# Redesigning a minibinder against a DUF4388 domain-containing protein

The target, a DUF4388 domain-containing protein from a Chloroflexota bacterium: MPLQGNLQEMSLANLIQINCQEMRSAQLTLTRADQTGEIYFSDGQVVHATLGARRGEDAIYALLAWDDGTFVLDRDVPTPEKTIAAPWGALLLEGMKRVAESPAALTEEADMRPDALAQLRALNGVAGVVIAASDGIVLGADIPGSDGENEAAAAVFTGSSAEQLGQVLQLGTFGHGLVILKNKRLLILPQPDRYVGLVLGENASPTIVANAASDALK

The starting 68-residue minibinder: SKKKKVKKIVERLKKFNKKYIKSVDIEEILKKKKKEVIIIFDYYEGGDYDKSKRKGTVILIFTYNDND

Structure prediction before any mutation:
Amino acid sequence: MPLQGNLQEMSLANLIQINCQEMRSAQLTLTRADQTGEIYFSDGQVVHATLGARRGEDAIYALLAWDDGTFVLDRDVPTPEKTIAAPWGALLLEGMKRVAESPAALTEEADMRPDALAQLRALNGVAGVVIAASDGIVLGADIPGSDGENEAAAAVFTGSSAEQLGQVLQLGTFGHGLVILKNKRLLILPQPDRYVGLVLGENASPTIVANAASDALK
Amino acid sequence: SKKKKVKKIVERLKKFNKKYIKSVDIEEILKKKKKEVIIIFDYYEGGDYDKSKRKGTVILIFTYNDND
Repeated sequence: MPLQGNLQEMSLANLIQINCQEMRSAQLTLTRADQTGEIYFSDGQVVHATLGARRGEDAIYALLAWDDGTFVLDRDVPTPEKTIAAPWGALLLEGMKRVAESPAALTEEADMRPDALAQLRALNGVAGVVIAASDGIVLGADIPGSDGENEAAAAVFTGSSAEQLGQVLQLGTFGHGLVILKNKRLLILPQPDRYVGLVLGENASPTIVANAASDALK
Repeated sequence: SKKKKVKKIVERLKKFNKKYIKSVDIEEILKKKKKEVIIIFDYYEGGDYDKSKRKGTVILIFTYNDND
């Protein structure tokens, strides 16, 4: 029973996530104007894709830029070859990063503009804020000198990895994560359907900020 | 196994950073008795041919809540 729809109603990122979580073999055919793309799923992974002359990961990244078109999902269709070895989460994060670097990203004025963005940005010790959907789409950002796309990708991928580690190691619920880079500290807070990333000020205490942010998000 | 699952997660984090990981102590992660997991990536990249030069360090600290 094929699933059909359009990309304005269900994003390719969501389609990839759903199909990889189902662990089924499937072929997803995408059509926009005179272009046709194909994506193949096997054992919870994206294993092959084409778009015209593009193959593999490059085809995925090009298809992730589509904000319109139609799709048909056919289950139990084997892949004709394997050209992709990257995990589907990495594909989505890299693809969303590339989309965010294009002019098309200017249309992401989500109705979910949260009062939380302003509240979080005002917290003592917070030098920047990003709120990211679980698929890596920026829902809101206020980071000096940045559109927040890289921070959102880091928050989502790192946060989801931390949740998986907690499950495997039976450590309880993921509370917060800290990413320390040469000139930047990013605090990651999980939320029910998203991740919050906070760029910490030079002398901010990660634990104090995490507690204050958690209180603000209640 | 736990070890295999942890290795997969760490490899995904490695690929996300697109860097060579010099050291990650999987056995220390597996011996976890703390509500905190620390992962350190020493990585090397850039235009020099000297692969021994460290370009930077990424530190990940994950804190978990005691629960149910």

The site comprised a largely hydrophobic helical surface of the target (A153 to L169), a loop and an exposed strand edge. The binder's first helix lay against the helical surface through V6, I9, L13 and F16. Its third strand paired with the target's strand, and binder F62 and Y64 reached toward target A162 and F174.

All structures here were computed, and every statement about binding is a prediction drawn from a modelled interface, not a measurement. Each step was built on the running best and compared with it.

## Step 1: V6I + K18E + I59D

V6I + K18E + I59D left predicted binding about where it was. On the binder's helix, I6 kept target L169 and traded L165 for V168, while position 18 had no steady contact in either form. On the strand, D59 retained the packing and backbone hydrogen bond with target I180. Strand pairing uses main-chain atoms, which may explain why so different a side chain was tolerated. The starting design remained the running best.

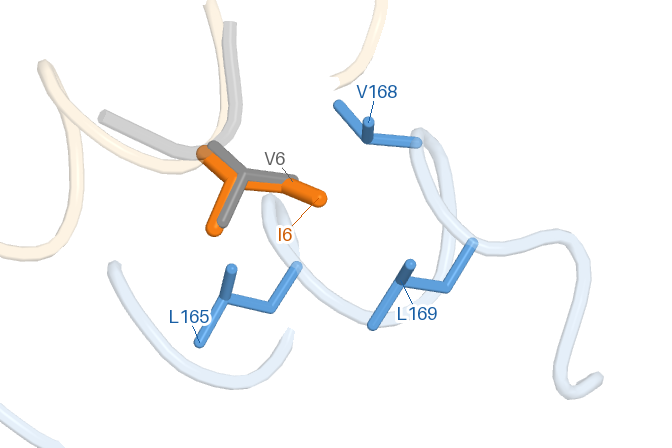
V6I beside target L165, V168 and L169, with the old side chain gray, the new one orange and the target's residues blue. The close-ups each come from a single predicted structure, whose polar contacts are dashed; some don't hold up in repeat predictions, and the text doesn't count them.

## Step 2: K2R + K15N

The takeaway for K2R + K15N was that predicted binding held steady. At the start of the binder's helix, R2 packed against target V168, which lysine had only grazed. N15 brushed the target's N14, Q17, I18 and Q21, where K15 had made no lasting contact. Both positions seemed peripheral, and neither change was kept.

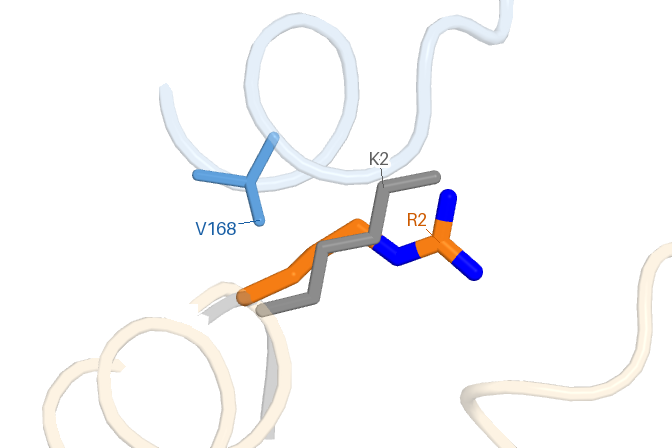
K2R near target V168, with the old binder laid onto the new pose.

## Step 3: L13V + F16Y

For L13V + F16Y, the model indicated impaired binding. Binder L13 had packed on target T158 and S161, but the shorter valine reached only S161. Y16 kept the phenylalanine's contacts with target A153, A154 and F157 and added a hydrogen bond to the A153 backbone. Binder N17 also gained one to target T158. These bonds perhaps failed to repay the lost packing, and the pair was dropped.

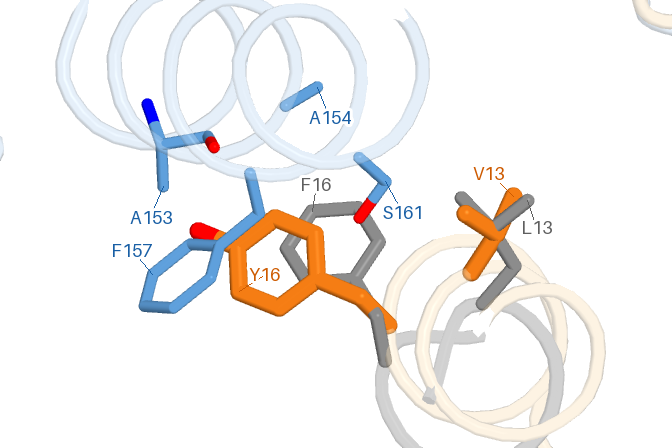
F16Y and L13V beside target A153, A154, F157 and S161, with the old binder laid onto the new pose.

## Step 4: N17Y + I61N

N17Y + I61N was predicted to improve binding. Binder N17 had made no steady contact, whereas Y17 extended from the helix to pack on target V179 and L181 and hydrogen-bond to T158. Tyrosine suits such a mixed surface, offering a ring to the hydrophobic residues and a hydroxyl to the threonine. N61 lost its packing on target L178 but kept the backbone bond, and binder K2 settled against target V168. The tyrosine was the likelier source of the gain, though it was not tested alone. This became the running best.

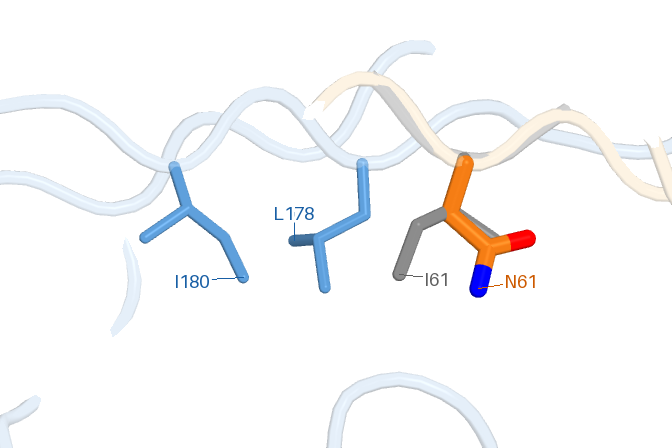
I61N beside target L178 and I180.

## Step 5: L13M + F16Y + F62L

With L13M + F16Y + F62L, predicted binding deteriorated sharply. Binder F62 had covered target T158, A162, L165 and F174, and leucine retained only A162 and F174. M13 lost target T158, while Y16 lost A153 and hydrogen-bonded to the A154 backbone. Binder L60 picked up T158, but K2 left V168. Thinner packing from both helix and strand probably explained the decline, and the changes were discarded.

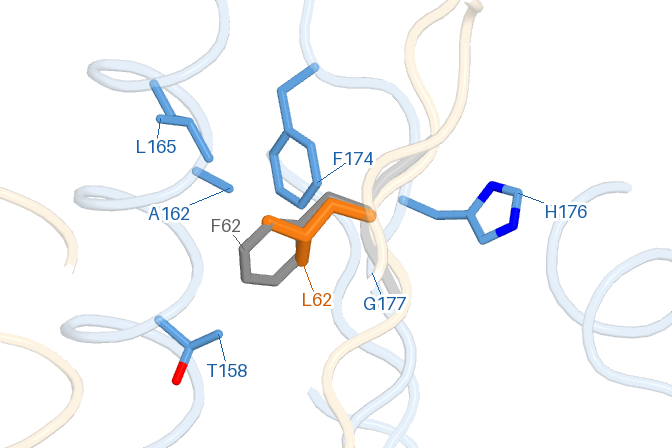
F62L among target T158, A162, L165 and F174.

## Step 6: T63K + Y64K + N65K

The model gave T63K + Y64K + N65K weaker binding. Binder Y64 had packed on target A162, G166, L171, T173 and F174 and hydrogen-bonded to the A162 backbone. Lysine made no steady contact with this uncharged pocket. The pose shifted: K63 took its backbone bond to target T173 instead of G175 and H176, K65 only grazed T173, and binder I59 lost its pairing with I180. New contacts from binder Y43 to target L181 and K182 apparently could not offset the loss of the ring. The running best stood.

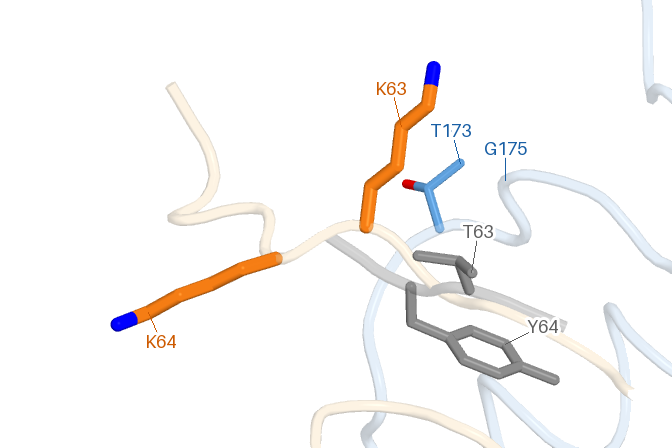
Y64K and T63K near target T173 and G175, with the old binder laid onto the new pose.

## Step 7: N61D + Y64F

N61D + Y64F was expected to impair binding. In the binder's loop, F64 preserved the tyrosine's packing but, lacking a hydroxyl, lost the hydrogen bond to the target's A162 backbone. D61 kept its strand pairing with target L178 while introducing a negative charge. Either change might have been responsible, and neither was carried forward.

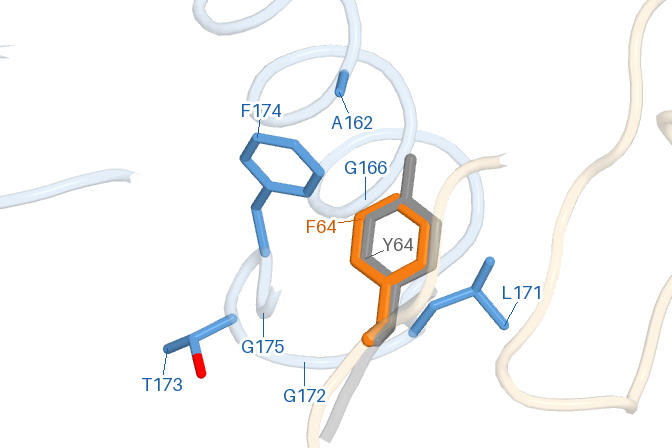
Y64F among target A162, G166, L171, T173 and F174.

## Step 8: K2V + K5L

The result for K2V + K5L was a steep fall in predicted binding. Both binder lysines had rested against target V168, so hydrophobic replacements might have seemed a natural match. Yet the variant could not be placed on the target with confidence, leaving no reliable contacts to explain the loss. The lysines stayed.

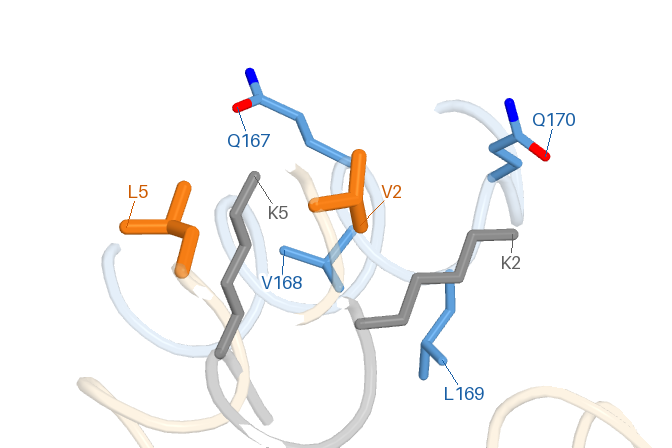
K2V and K5L near target Q167, V168, L169 and Q170, with the variant laid onto the earlier design's pose.

## Step 9: G56I + V58I + T63K

For G56I + V58I + T63K, the model indicated improved binding. On the binder's strand, I56 packed on target L181 where glycine had offered no side chain, and I58 moved from L181 to V179. Isoleucine favors strands and suits these hydrophobic neighbors. K63 made its backbone bond to target T173 rather than G175 and H176.

The pose shifted, with the strand apparently sliding by two residues. Binder I59 gave up target I180, L60 now lay on A162 and F174, and F62 occupied the pocket formerly held by Y64. Binder Y20 also reached target N150, and K32 reached L169 and L171. T63K had accompanied a loss in step 6, so its effect probably depended on its companions. All three changes entered the running best.

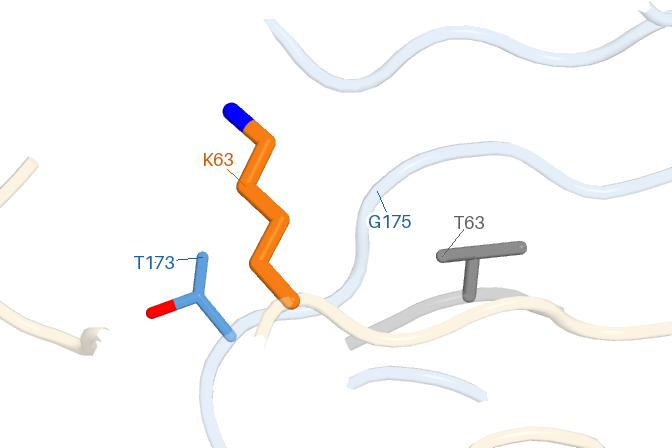
T63K beside target T173 and G175, with the old binder laid onto the new pose.

## Step 10: L13R + L60F

L13R + L60F greatly impaired predicted binding, and no trustworthy pose emerged. Binder L13 had sat against target T158 and S161, and L60 against A162 and F174. Arginine would bring a long, charged side chain onto an uncharged surface, while phenylalanine would demand more room. This step could not separate the two effects, and the variant was set aside.

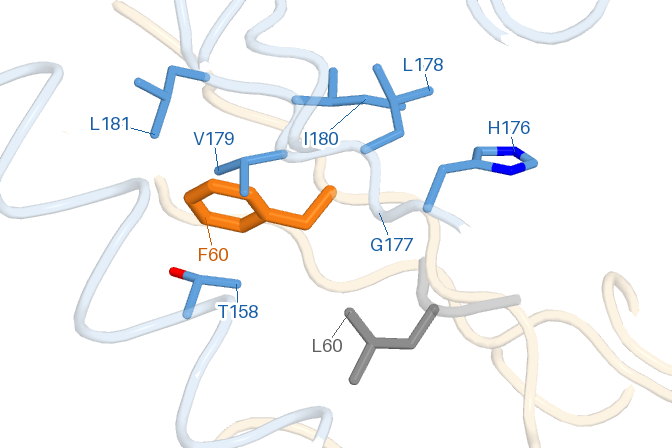
L60F near target T158 and the strand from H176 to L181, with the variant laid onto the earlier design's pose.

## Step 11: L13I + I56M + F62K

With L13I + I56M + F62K, predicted binding deteriorated. Binder F62 had filled the pocket around target A162, G166, L171, T173 and F174, but K62 found no stable partner. The binder adopted a different pose, with M56 on target L165 and L169 instead of L181, and I13 on F157 and S161, away from T158. As in step 6, replacing this pocket's aromatic occupant with lysine plausibly removed an anchor. Nothing was kept.

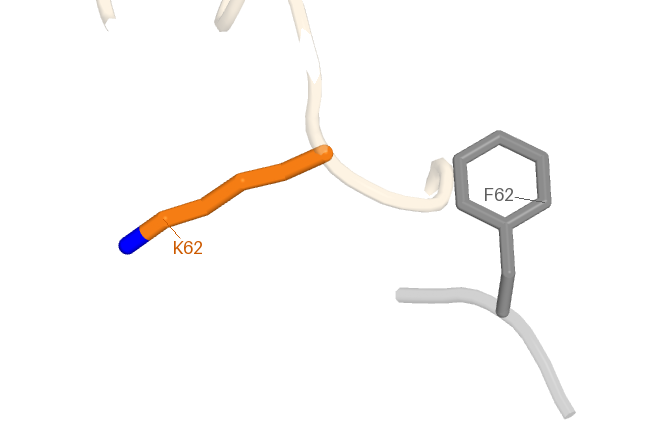
F62K, with the old binder laid onto the new pose and no target residue close enough to be drawn.

## Step 12: K5E + L60F + F62W

The model gave K5E + L60F + F62W stronger binding. F60 extended the leucine's contacts to target T158 and L165, and W62 kept the phenylalanine's pocket while also reaching L165. The larger rings probably filled this hydrophobic surface more completely. E5 still packed on target V168 despite the charge reversal. Binder K63 gained packing on target T173, although Y20 left N150 and both K32 and K35 stopped packing on L171. The variant became the running best, and its tolerance of F60 suggested that L13R had been the main problem in step 10.

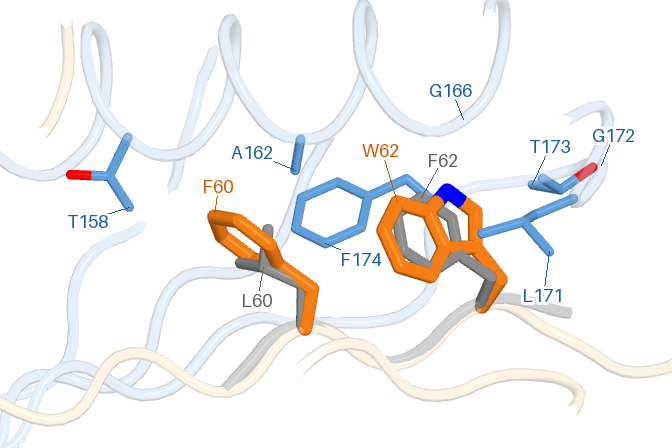
F62W and L60F among target T158, A162, G166, L171, T173 and F174.

## Step 13: Y20I + W62F

Y20I + W62F was predicted to weaken binding greatly. The smaller ring at binder position 62 stayed in the pocket but lost target L165. Binder Y20 had only skimmed target N150 and L181, and I20 made no steady contact. Binder K32 left target L169, while N61 gained a hydrogen bond to H176. These modest differences did not fully explain so large a drop. Both changes were rejected.

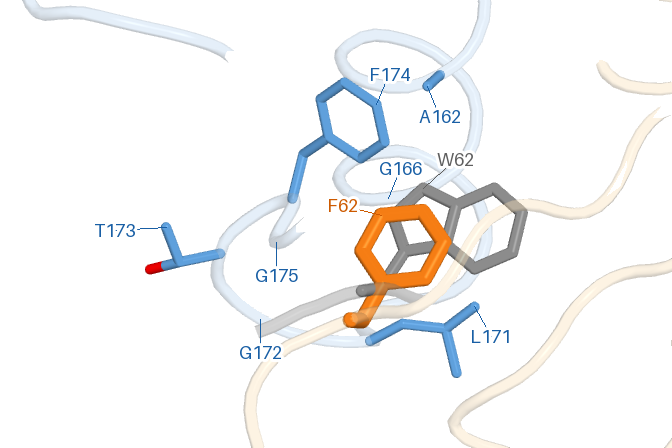
W62F among target A162, G166, L171, T173 and F174.

## Step 14: F60M + N61S

The takeaway for F60M + N61S was weaker predicted binding. On the binder's strand, M60 kept target A162 and L165 but lost T158 and F174. S61 maintained the backbone bonds to target G175 and H176 but no longer packed on H176. Binder R54 ceased to lie near the like-charged target K182, yet the reduced packing seemed to matter more. The running best was unchanged.

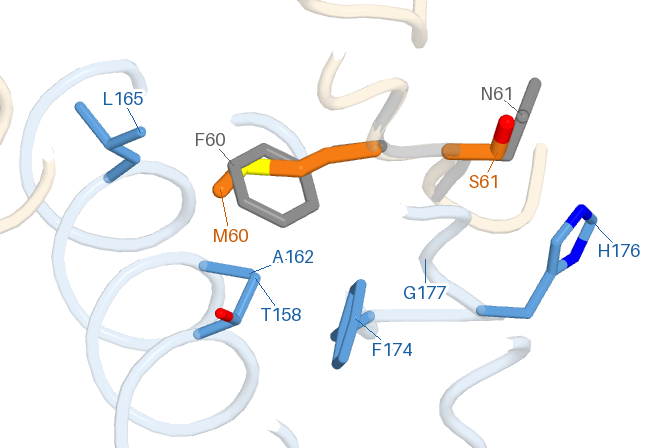
F60M and N61S near target T158, A162, L165, F174 and H176.

## Step 15: L30V + K35Q + W62F

For L30V + K35Q + W62F, the model indicated impaired binding. Binder position 30, in the first strand, had no steady target contact before or after, and Q35 preserved the lysine's hydrogen bond to the target's L171 backbone. F62 again lost target L165, binder K63 stopped packing on T173, and K32 moved from L169 to L171. The smaller ring was the most plausible cause, and the set was dropped.

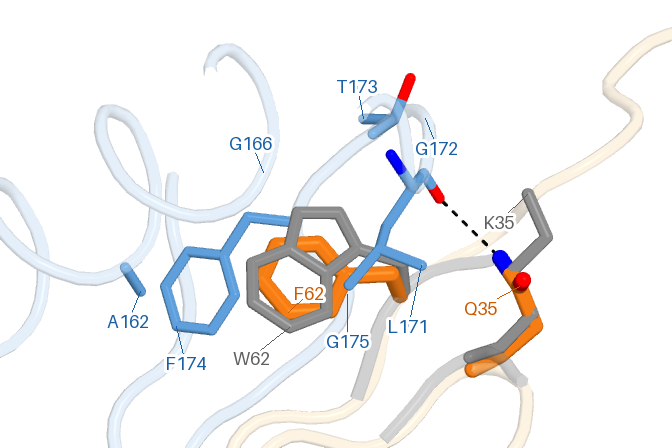
W62F and K35Q near target A162, G166, L171 and F174, with the old binder laid onto the new pose.

## Step 16: K35Q + T57I + W62F

K35Q + T57I + W62F lowered predicted binding. On the binder's strand, I57 matched the threonine's packing and backbone bond with target I180. In the loop, Q35 lost the hydrogen bond to target L171 and merely brushed it. F62 once more fell short of target L165. Every variant carrying W62F had declined, which pointed to the tryptophan's value, though the change was never made alone. The running best stood.

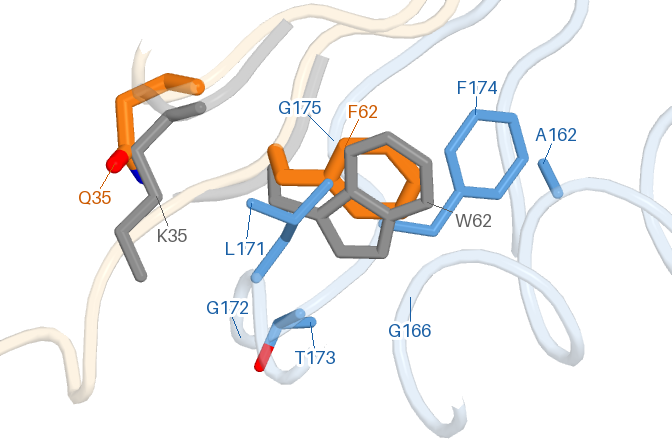
W62F and K35Q beside target A162, G166, L171 and F174, with the old binder laid onto the new pose.

## Step 17: K35Q + T57I + N65K

With K35Q + T57I + N65K, predicted binding deteriorated. Binder Q35 kept the hydrogen bond to target L171, I57 kept its pairing with I180, and K65 touched G172 where asparagine had made no steady contact. The contacts did not explain the loss. Since W62 was intact here, K35Q or T57I may also have contributed to the earlier declines. None of these changes was kept.

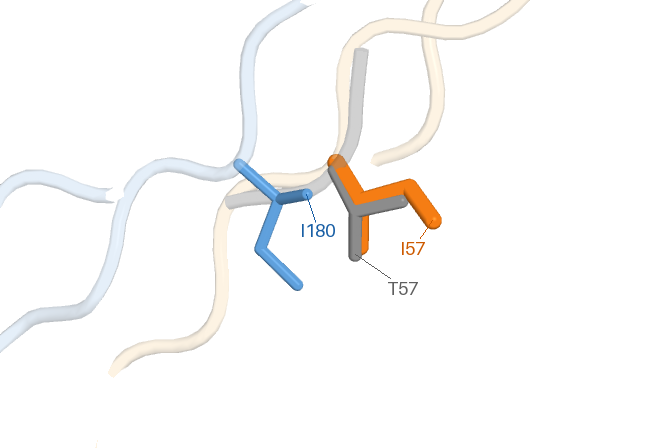
T57I beside target I180.

## The final design

The best design overall came from step 12: SKKKEVKKIVERLKKFYKKYIKSVDIEEILKKKKKEVIIIFDYYEGGDYDKSKRKITIIFNWKYNDND

It carried K5E, N17Y, G56I, V58I, L60F, I61N, F62W and T63K. Its predicted binding was far better than the starting design's, and its interface was modelled with confidence.

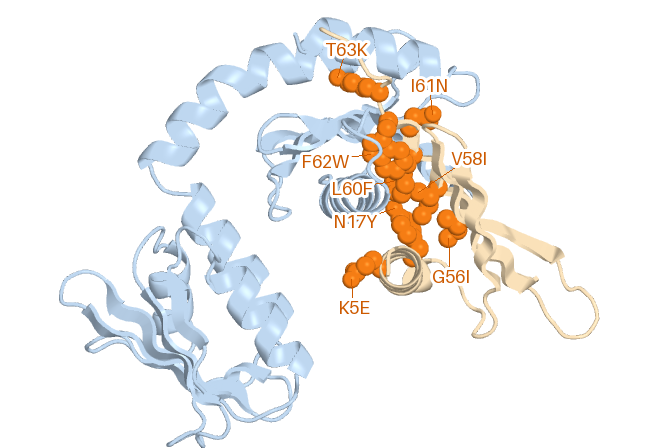
The final complex, with the target pale blue, the binder pale orange and the side chains that differ from the start as orange spheres.

## What this target wants from a binder

The predictions favored large aromatic side chains on the binder's third strand: F60 over target T158, A162, L165 and F174, and W62 in the adjoining pocket toward G166 and L171. Isoleucines at binder positions 56 and 58 covered target L181 and V179. Binder residues 57, 59, 61 and 63 supplied backbone hydrogen bonds along the target's edge from I180 to T173, and these bonds generally survived changes of side chain.

On the binder's helix, the favored face had hydrophobic V6, I9, L13 and F16 against the target's helical surface, with Y17 linking target T158 to V179 and L181. Every variant that replaced L13 fared worse, although always alongside other changes.

The predictions argued against lysine in the aromatic pocket, smaller side chains at binder positions 60 and 62, and a charge at 13. They also favored keeping Y20 and K35, and leaving positions 2 and 5 charged, for reasons the contacts did not reveal. Because the strand could slide, the favored chemistry belonged to each pocket on the target, whichever binder position came to face it.